The target is a cupin from Actinomycetes.

Target sequence: MSTGSHGDVQLENEHFRVTQWTIEPGGVIPMHRHDFEYVVIPLVTDIMHVRNADGTEIEAALQTGVSYTRPAGSEHEVSNPHSSANIVFVEVEKLA

Starting nanobody (VHH), numbered sequentially along the chain: QVQLVETGGGLVQAGGSLRLSCAASGSTFNIKVMGWFRQAPGKEREFVATIDWSSGITYYADSVKGRFTISRDNGKNMVYLQMHSLKPEDTAIYYCAAFAYDPDTNEGLLVYWGQGTQVTVSS

Backbone model:
């Protein structure tokens, strides 16, 4: 069963893992937990939807090239319910 | 809290021009980006254009590139969308948006929306 999303690991070494994520229109990255602190780097400008493990929901604004961080332990579902375009961003996880 | 008010919408013939304005008020000091989204009847909301508030760097949806120009006036807390060569498919409600940091969250940028202004392009 397709989620309408996919991740592509671009590189990984002892310090970082870099993954590009794509969420198609109507797609979702299902509920997941991040074991590491990470940086999000949007490759598009759009709005994505986030549902946190505690049930709170937000619209997360993405501006191309405007990065932000997320703490280790973040647990959420991320989706593209309202855009006609792919949402694309890179995550850089700090492994060490 | 940020409040956004759009003006400038209306009815225009295909090939025509309109200029939208958006005034930001309230707690505007955390605004990082301002821009425009649009929603046509029965369709999902679509990105149109944004401008980085401090640097002035702009981004455009492919469908409007070369026809629309976004600009800002930081001193007046205004953002503008100059639309040229309008097509019937540009018909939509146009929403002003502000992306702002919320220092109380780790979620990156929050989005604030205006009420929208209707643009109708007749064929």
């Amino acid at each position: 069963m397709s989620t309408g999303s996919h991740g592509d690991v671009q590189l990984e070494n002892e310090h970082f893992r870099v993954t590009q994520w794509t969420i198609e229109p109507g797609g979702v990255i299902p509920m997941h937990r991040h074991d590491f602190e990470y940086v999000v780097i949007p490759l598009v400008t759009d709005i994505m939807h986030v549902r946190n493990a505690d049930g709170t929901e937000i619209e997360a604004a993405l501006q191309t090239g405007v990065s932000y961080t997320r703490p280790a332990g973040s647990e959420h579902e991320v989706s593209n319910p309202h855009s006609s375009a792919n949402i694309v961003f890179v995550e850089v996880e700090k492994l060490a | 809290q940020v409040q956004l008010v759009e003006t400038g919408g209306g009815l225009v013939q295909a090939g025509g021009s309109l200029r939208l304005s958006c005034a930001a008020s309230g707690s505007t000091f955390n605004i990082k980006v301002m821009g425009w989204f649009r929603q046509a009847p029965g369709k999902e909301r679509e990105f149109v254009a944004t401008i980085d508030w401090s640097s002035g760097i702009t981004y455009y949806a492919d469908s409007v590139k070369g026809r629309f120009t976004i600009s800002r006036d930081n001193g007046k807390n205004m953002v503008y969308l100059q639309m040229h060569s309008l097509k019937p498919e540009d018909t939509a409600i146009y929403y002003c948006a502000a992306f702002a940091y919320d220092p109380d969250t780790n979620e990156g940028l929050l989005v604030y929306w205006g009420q929208g202004t209707q643009v109708t392009v007749s064929s």

All structures and binding effects described here are computed predictions, not measurements made at the bench.

## Step 1: four swaps in CDR3

If you make F99W/N106D/E107N/V111L in this binder, predicted binding to the target drops sharply. In the starting design, binder Phe99 rests against target Ile47, Ala61 and Gln63, and binder Val111 against target Ile47 and Glu59. Binder Glu107 forms a salt bridge with target Arg70, while Asn106 only grazes the target. The variant has no reliable pose. Enlarging two neighbors of target Ile47 may crowd the interface, but no single swap can be blamed. The starting design remains the parent sequence.

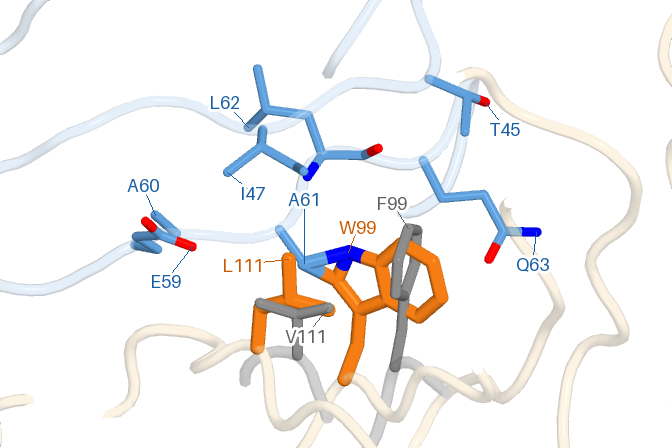
F99W and V111L near target Ile47, Glu59, Ala61 and Gln63, with old side chains in gray, new ones in orange and target residues in blue. Only one of the repeated predictions is pictured each time, with dashes for its possible hydrogen bonds; the text follows the consensus of the predictions, so the two can differ.

## Step 2: all three CDRs

Modeled next is F29S/S55T/T105I/E107G, and it appears to enhance binding. Binder positions 29 in CDR1 and 55 in CDR2 make no lasting contact before or after. In CDR3, Ile105 now brushes target Arg70, and Gly107 gives up the salt bridge to that arginine for a light touch on target Tyr68. Binder Leu109 also gains packing against target Ala61. The salt bridge thus seems dispensable, although the gain cannot be assigned to one swap. This variant becomes the parent sequence.

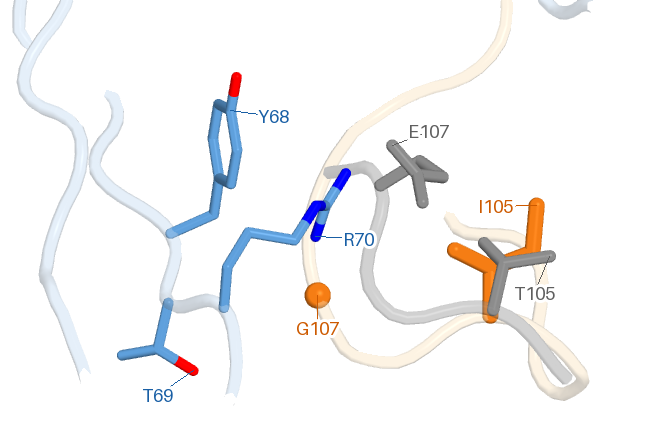
E107G and T105I near target Tyr68, Thr69 and Arg70, with the old binder laid onto the new pose.

## Step 3: positions 32, 33, 59 and 108

With K32L/V33I/Y59N/G108Q, predicted binding goes down. In the parent, binder Lys32 and Val33 in CDR1 and Tyr59 in CDR2 lie against target loop residues Val66, Gln63 and Thr64, respectively. None of their replacements holds a steady contact. Gln108 in CDR3 does pack against target Tyr68 and hydrogen-bond to Arg70, but the pose shifts, and the binder's framework loses contacts with target Ile47 and His82. The new contacts apparently do not make up for the losses, and the parent is kept.

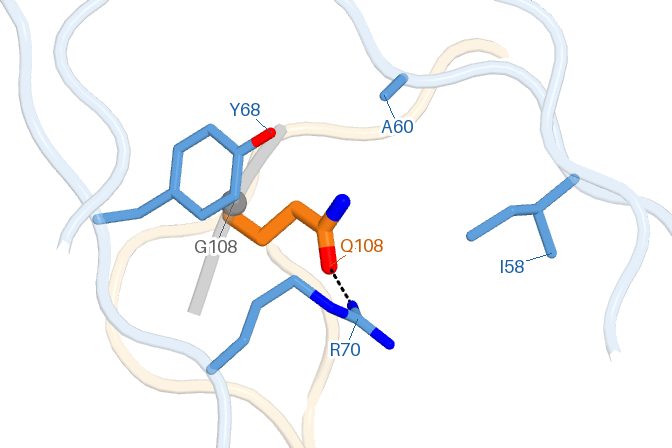
G108Q beside target Ile58, Ala60, Tyr68 and Arg70.

## Step 4: position 107

By the model's reckoning, the G107A variant is a weaker binder than the parent sequence. The added methyl group exchanges one faint contact, with target Tyr68, for another, with Arg70. Meanwhile binder Arg45 loses its backbone hydrogen bond to target His82, and binder Leu109 loses its packing against target Ala61. The cost may come from a small change in how CDR3 sits, since the local contacts explain little. Gly107 stays.

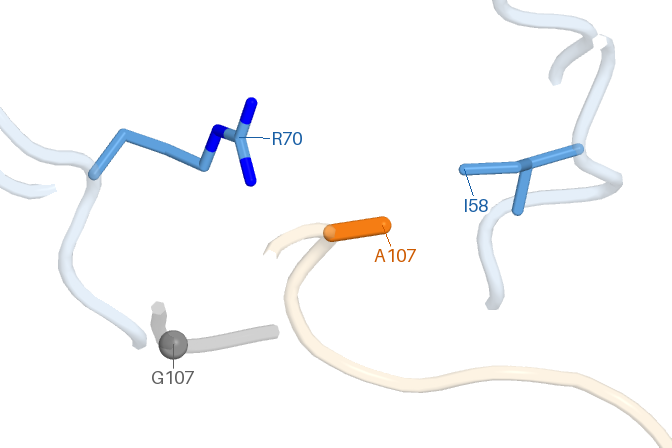
G107A near target Ile58 and Arg70, with the old binder laid onto the new pose.

## Step 5: position 109

The prediction for L109F is greatly impaired binding. Leu109 in the binder's CDR3 both packs against target Ala61 and forms a backbone-to-backbone hydrogen bond with it. Phenylalanine still touches Ala61 and reaches target Val66, but the hydrogen bond disappears, as does the contact between binder Phe99 and target Gln63. The bulky ring probably keeps the two backbones from lining up. Leu109 is retained.

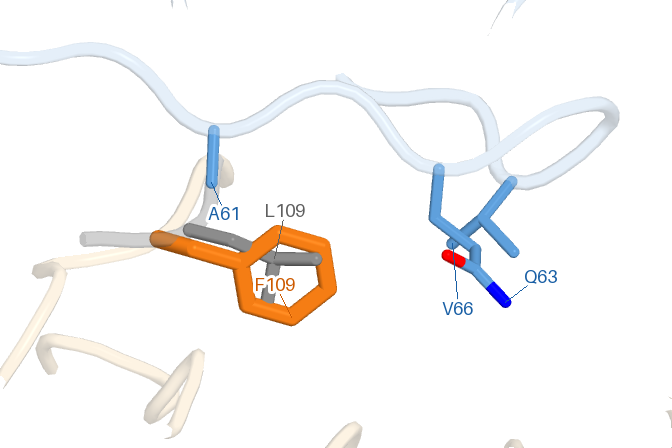
L109F among target Ala61, Gln63 and Val66.

## Step 6: position 59

If Y59V is made, binding is likely to be much poorer. The ring of binder Tyr59 in CDR2 lies against target Thr64, whereas valine only skims target Thr45 and Gln63. A short, branched side chain seems unable to span the gap to this loop, which agrees with the loss of contact by asparagine in step 3. The parent keeps its tyrosine.

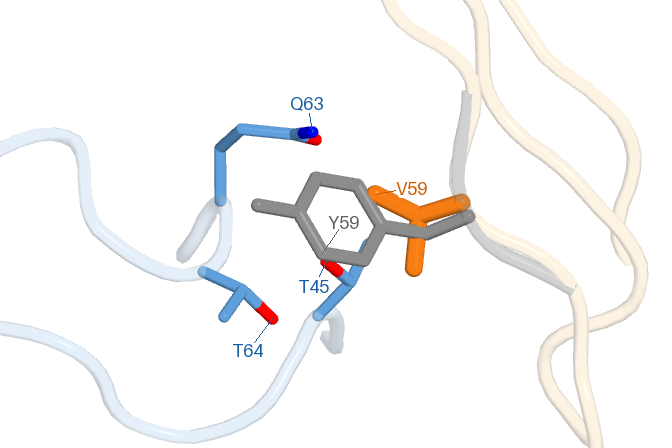
Y59V near target Thr45, Gln63 and Thr64.

## Step 7: positions 107, 108, 109 and 111

Make G107F/G108D/L109P/V111L, and expected binding falls steeply. No dependable pose emerges. The swaps remove two flexible binder glycines that lightly touch target Tyr68, and enlarge binder Val111 beside target Ile47. Proline also lacks an amide hydrogen, so it could not act as donor in the backbone bond between binder position 109 and target Ala61. Any of these changes could contribute, and none is carried forward.

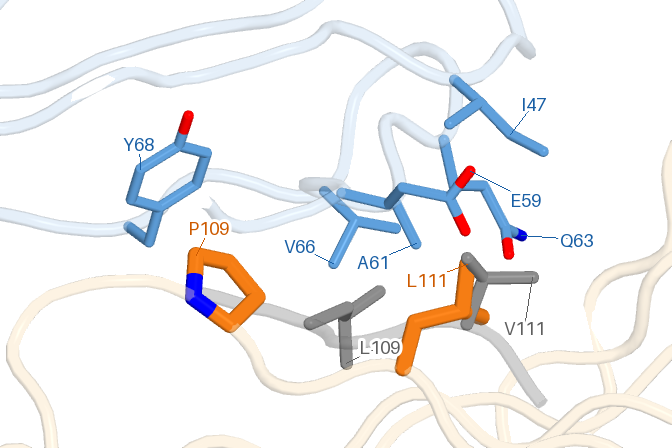
L109P and V111L with target Ile47, Glu59, Ala61, Gln63, Val66 and Tyr68.

## Step 8: position 99

Here the modeled swap is F99R, and it appears to impair binding severely. Phe99 in the binder's CDR3 contacts target Thr45, Ile47, Ala61 and Gln63, an uncharged patch well suited to a flat, nonpolar ring. With arginine, the binder cannot be placed with confidence. The likely reason is that the ring's packing is lost and a charge would have to shed its water to take the same place. Phe99 stays.

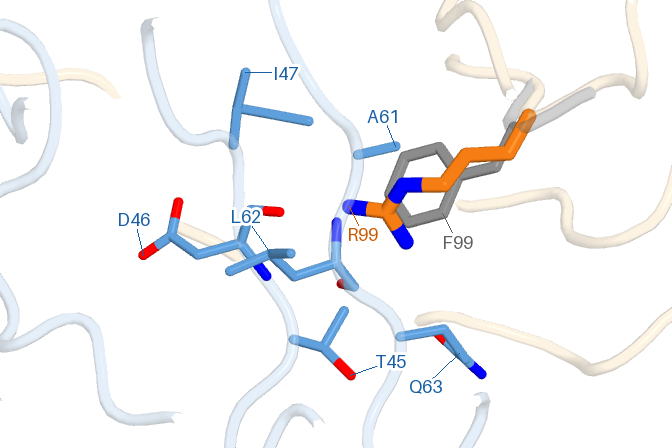
F99R near target Thr45, Ile47, Ala61 and Gln63, with the variant laid onto the earlier design's pose.

## Step 9: position 52

With D52L, computed binding goes up. Asp52 in the binder's CDR2 has no steady partner on the target, but leucine settles against target Gln63. Elsewhere, binder Asn106 gains contact with target Pro71, while binder Leu109 loses its packing against target Ala61. Plausibly, a nonpolar side chain covers the glutamine's methylene groups better than a short, strongly hydrated carboxylate does. This variant becomes the parent sequence.

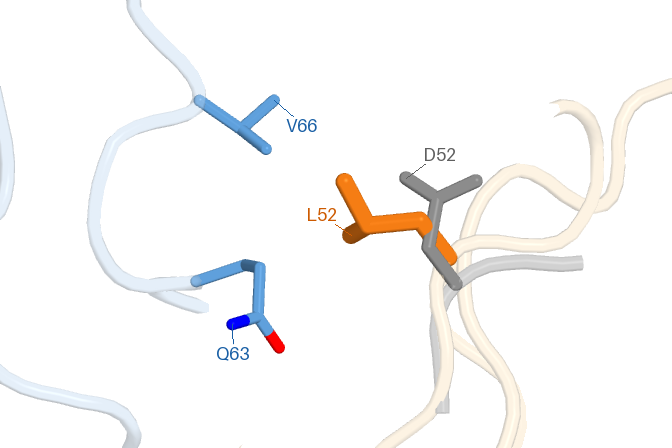
D52L beside target Gln63 and Val66.

## Step 10: positions 33, 52, 107 and 111

As modeled, V33T/L52P/G107N/V111I is a far weaker binder than the parent sequence, and it finds no convincing pose. Binder Val33 and Leu52 both lean on target Gln63, and the swaps make one more polar and the other a rigid proline. Binder position 111 grows beside target Ile47 and Glu59, and position 107 loses its glycine. Disturbed packing is a reasonable guess, but the effects cannot be separated. The parent stands.

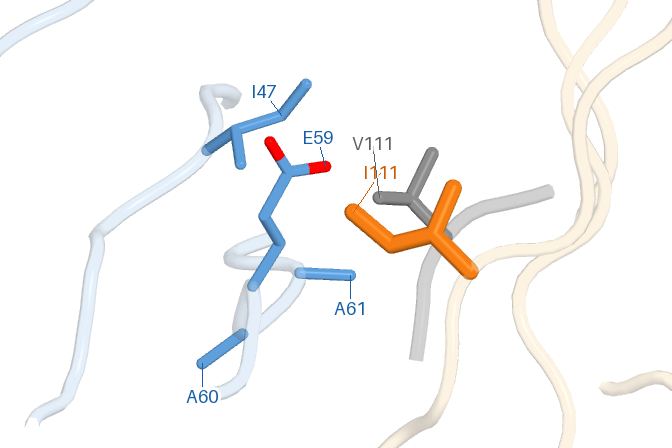
V111I near target Ile47, Glu59, Ala60 and Ala61.

## Step 11: position 33

For V33L, the model predicts much weaker binding. Leucine at this CDR1 position still contacts target Gln63, as valine does, but its neighbors suffer. Binder Leu52 loses Gln63, and binder Phe99 loses both Gln63 and target Thr45. Several side chains share this glutamine, and lengthening one seems to push the others away. Val33 is kept.

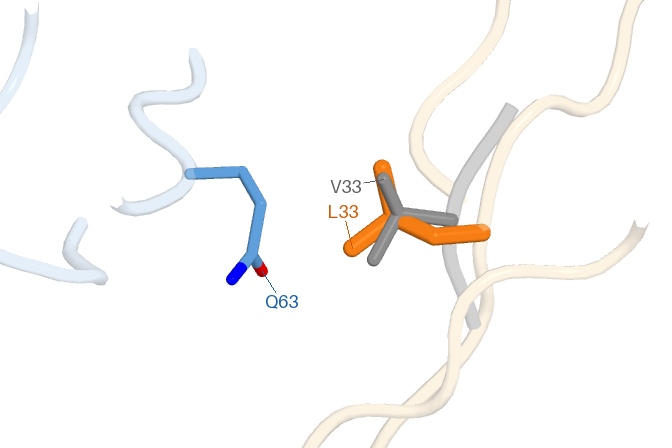
V33L next to target Gln63.

## Step 12: position 111

If V111F is made, binding is likely to be far poorer. Val111 in the binder's CDR3 sits against Ile47 and Glu59, both on target strands, and the variant yields no trustworthy pose. Strands tend to give little ground, so a space that suits valine may be too shallow for an aromatic ring, even though both are hydrophobic. The parent keeps Val111.

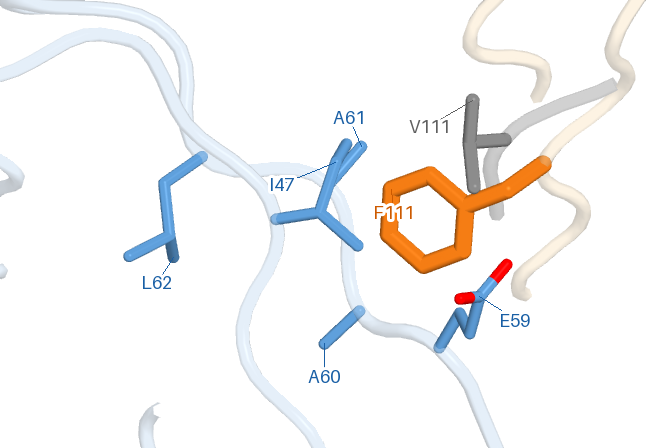
V111F near target Ile47, Glu59, Ala60, Ala61 and Leu62, with the variant laid onto the earlier design's pose.

## Step 13: position 105

If you make I105T, predicted binding stays about where it is. In the current parent, binder Ile105 only grazes target Ile58, and threonine makes similarly faint contacts with target Tyr68, Thr69 and Arg70. This swap undoes one change from step 2, which suggests that the isoleucine contributes little, at least in this background. With no clear gain, Ile105 remains.

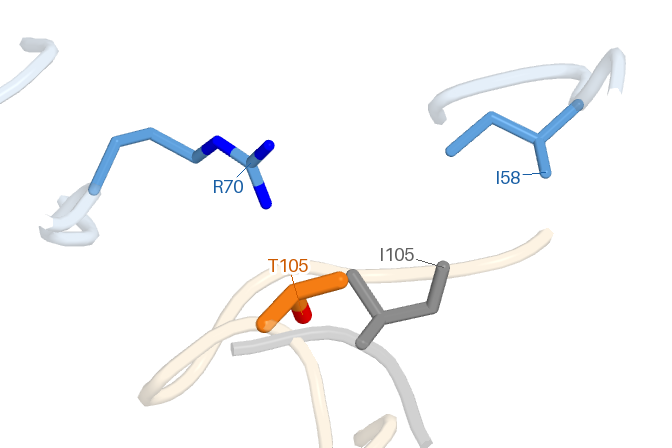
I105T near target Ile58 and Arg70.

## Step 14: position 106

Modeling N106S appears to leave binding essentially unaffected. Asn106 in the binder's CDR3 rests against target Pro71, whereas serine hydrogen-bonds to target Arg70 through both backbone and side chain. Hydrogen bonds near the edge of an interface compete with water, so they may be worth no more than the packing they replace. Asn106 stays.

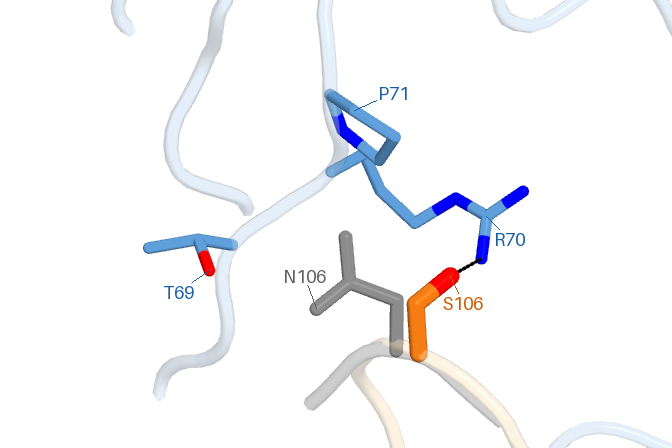
N106S beside target Thr69, Arg70 and Pro71.

## Step 15: position 107

With G107R, predicted binding holds roughly steady. Like the binder's glycine, arginine only brushes target Tyr68 and Thr69, so its long side chain may lie mostly in solvent. Glycine is therefore not essential here. The contacts do not explain why alanine fares worse in step 4, although that comparison uses an earlier parent. Gly107 is retained.

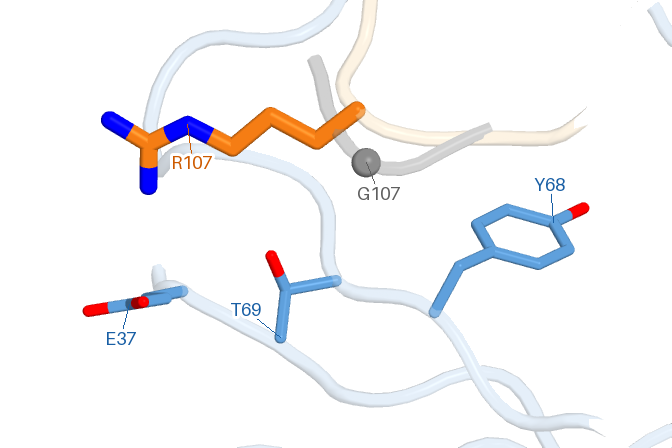
G107R near target Glu37, Tyr68 and Thr69.

## Step 16: position 111

The model judges V111N a weaker binder than the parent sequence. Asparagine leaves valine's partners, target Ile47 and Glu59, to rest against target Ala61 and hydrogen-bond to its backbone. The pose shifts, giving CDR3 new contacts with target Ser67, Tyr68 and Thr69, but binder Phe99 loses target Thr45 and Ile47, and binder Asn106 loses target Pro71. The new interactions seem a poor exchange for nonpolar cover over Ile47. Val111 stays.

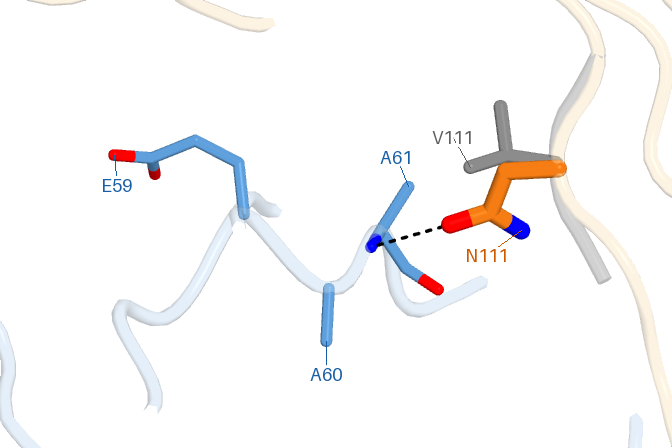
V111N near target Glu59, Ala60 and Ala61, with the old binder laid onto the new pose.

## Step 17: position 108

The prediction for G108Q is largely unaltered binding. Binder Gly108 scarcely meets target Tyr68, while glutamine packs against it and hydrogen-bonds to target Arg70. Binder Leu109 also regains its packing against target Ala61. The cost of ordering a flexible side chain may cancel these gains. The result hints that the other swaps account for the decline in step 3, though the parent differs. Gly108 is kept.

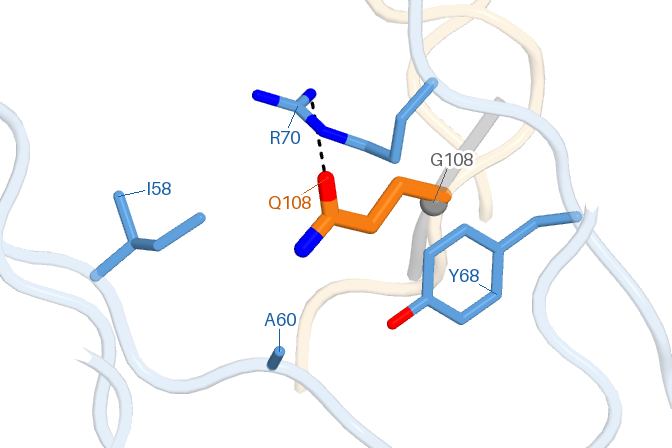
G108Q with target Ile58, Ala60, Tyr68 and Arg70.

## Step 18: positions 105, 106, 107 and 111

If I105V/N106E/G107V/V111M is made, binding is expected to be much poorer. In the binder, Val105 has no lasting contact, Glu106 keeps target Pro71, and Val107 meets target Ile58. Met111 spreads over target Ile47, Glu59, Ala60 and Ala61, but binder Phe99 loses Ile47. The longer methionine may displace the ring, although the other swaps could share the blame. The parent is unchanged.

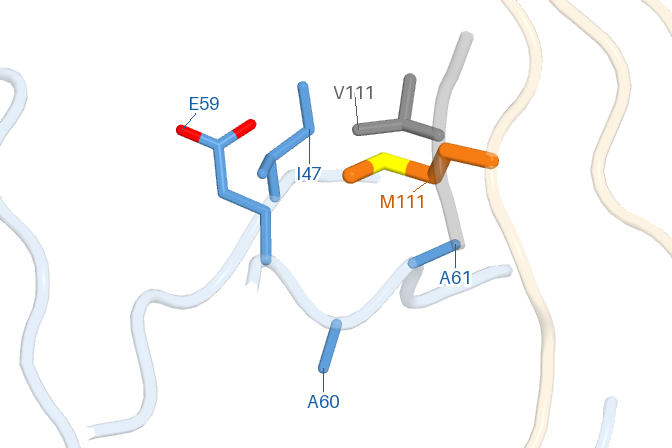
V111M beside target Ile47, Glu59, Ala60 and Ala61.

## Step 19: positions 33, 52, 99 and 105

Make V33L/L52S/F99K/I105M, and predicted binding drops a long way. No reliable pose is found. Binder Val33, Leu52 and Phe99 all contact target Gln63 in the parent, and all are replaced, along with the peripheral Ile105. V33L is already costly alone, serine removes the leucine gained in step 9, and lysine puts a charge where arginine fares badly. Their shares are unknown, and the parent is kept.

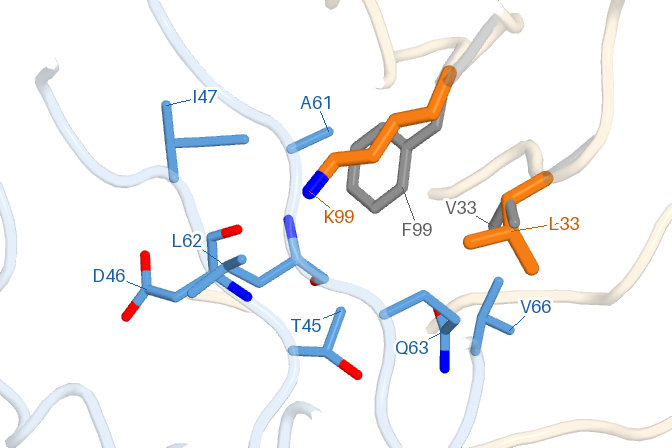
F99K and V33L near target Thr45, Ile47, Ala61 and Gln63, with the variant laid onto the earlier design's pose.

## The resulting design

The best design is that of step 9, which carries F29S/D52L/S55T/T105I/E107G. It is predicted to bind far better than the starting nanobody, with moderate confidence in the modeled interface.

Final sequence: QVQLVETGGGLVQAGGSLRLSCAASGSTSNIKVMGWFRQAPGKEREFVATILWSTGITYYADSVKGRFTISRDNGKNMVYLQMHSLKPEDTAIYYCAAFAYDPDINGGLLVYWGQGTQVTVSS

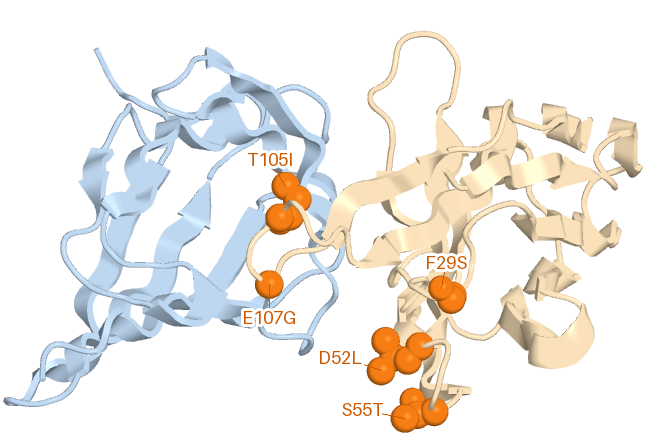
The whole final complex, with the target in pale blue, the binder in pale orange and side chains that differ from the start as orange spheres.

## What this target wants from a binder

The predictions favor close, mostly nonpolar packing around target Ile47, Ala61 and Gln63. In the binder, this means an aromatic phenylalanine at 99, compact valines at 33 and 111, leucine at 52, and a tyrosine at 59 long enough to reach target Gln63 and Thr64. Leucine suits position 109, where the backbone hydrogen-bonds to target Ala61.

Further support comes from binder residues that no step tests. Phe37 and Trp113 lie against target Ile47, and Phe47 and Thr50 against target Thr45. Thr50 also hydrogen-bonds to target Gln63, Trp113 hydrogen-bonds to target Glu59, and Glu44 meets the target loop from His82 to Ser84.

The predictions disfavor extra bulk at binder positions 33, 109 and 111, a positive charge at 99, a polar side chain at 111 and a short one at 59. Positions 105 to 108 are more tolerant, apart from alanine at 107, but new hydrogen bonds from them to target Arg70 bring no predicted gain. The clearest single improvement replaces an unpartnered charge with a nonpolar side chain that reaches target Gln63 without displacing its neighbors there.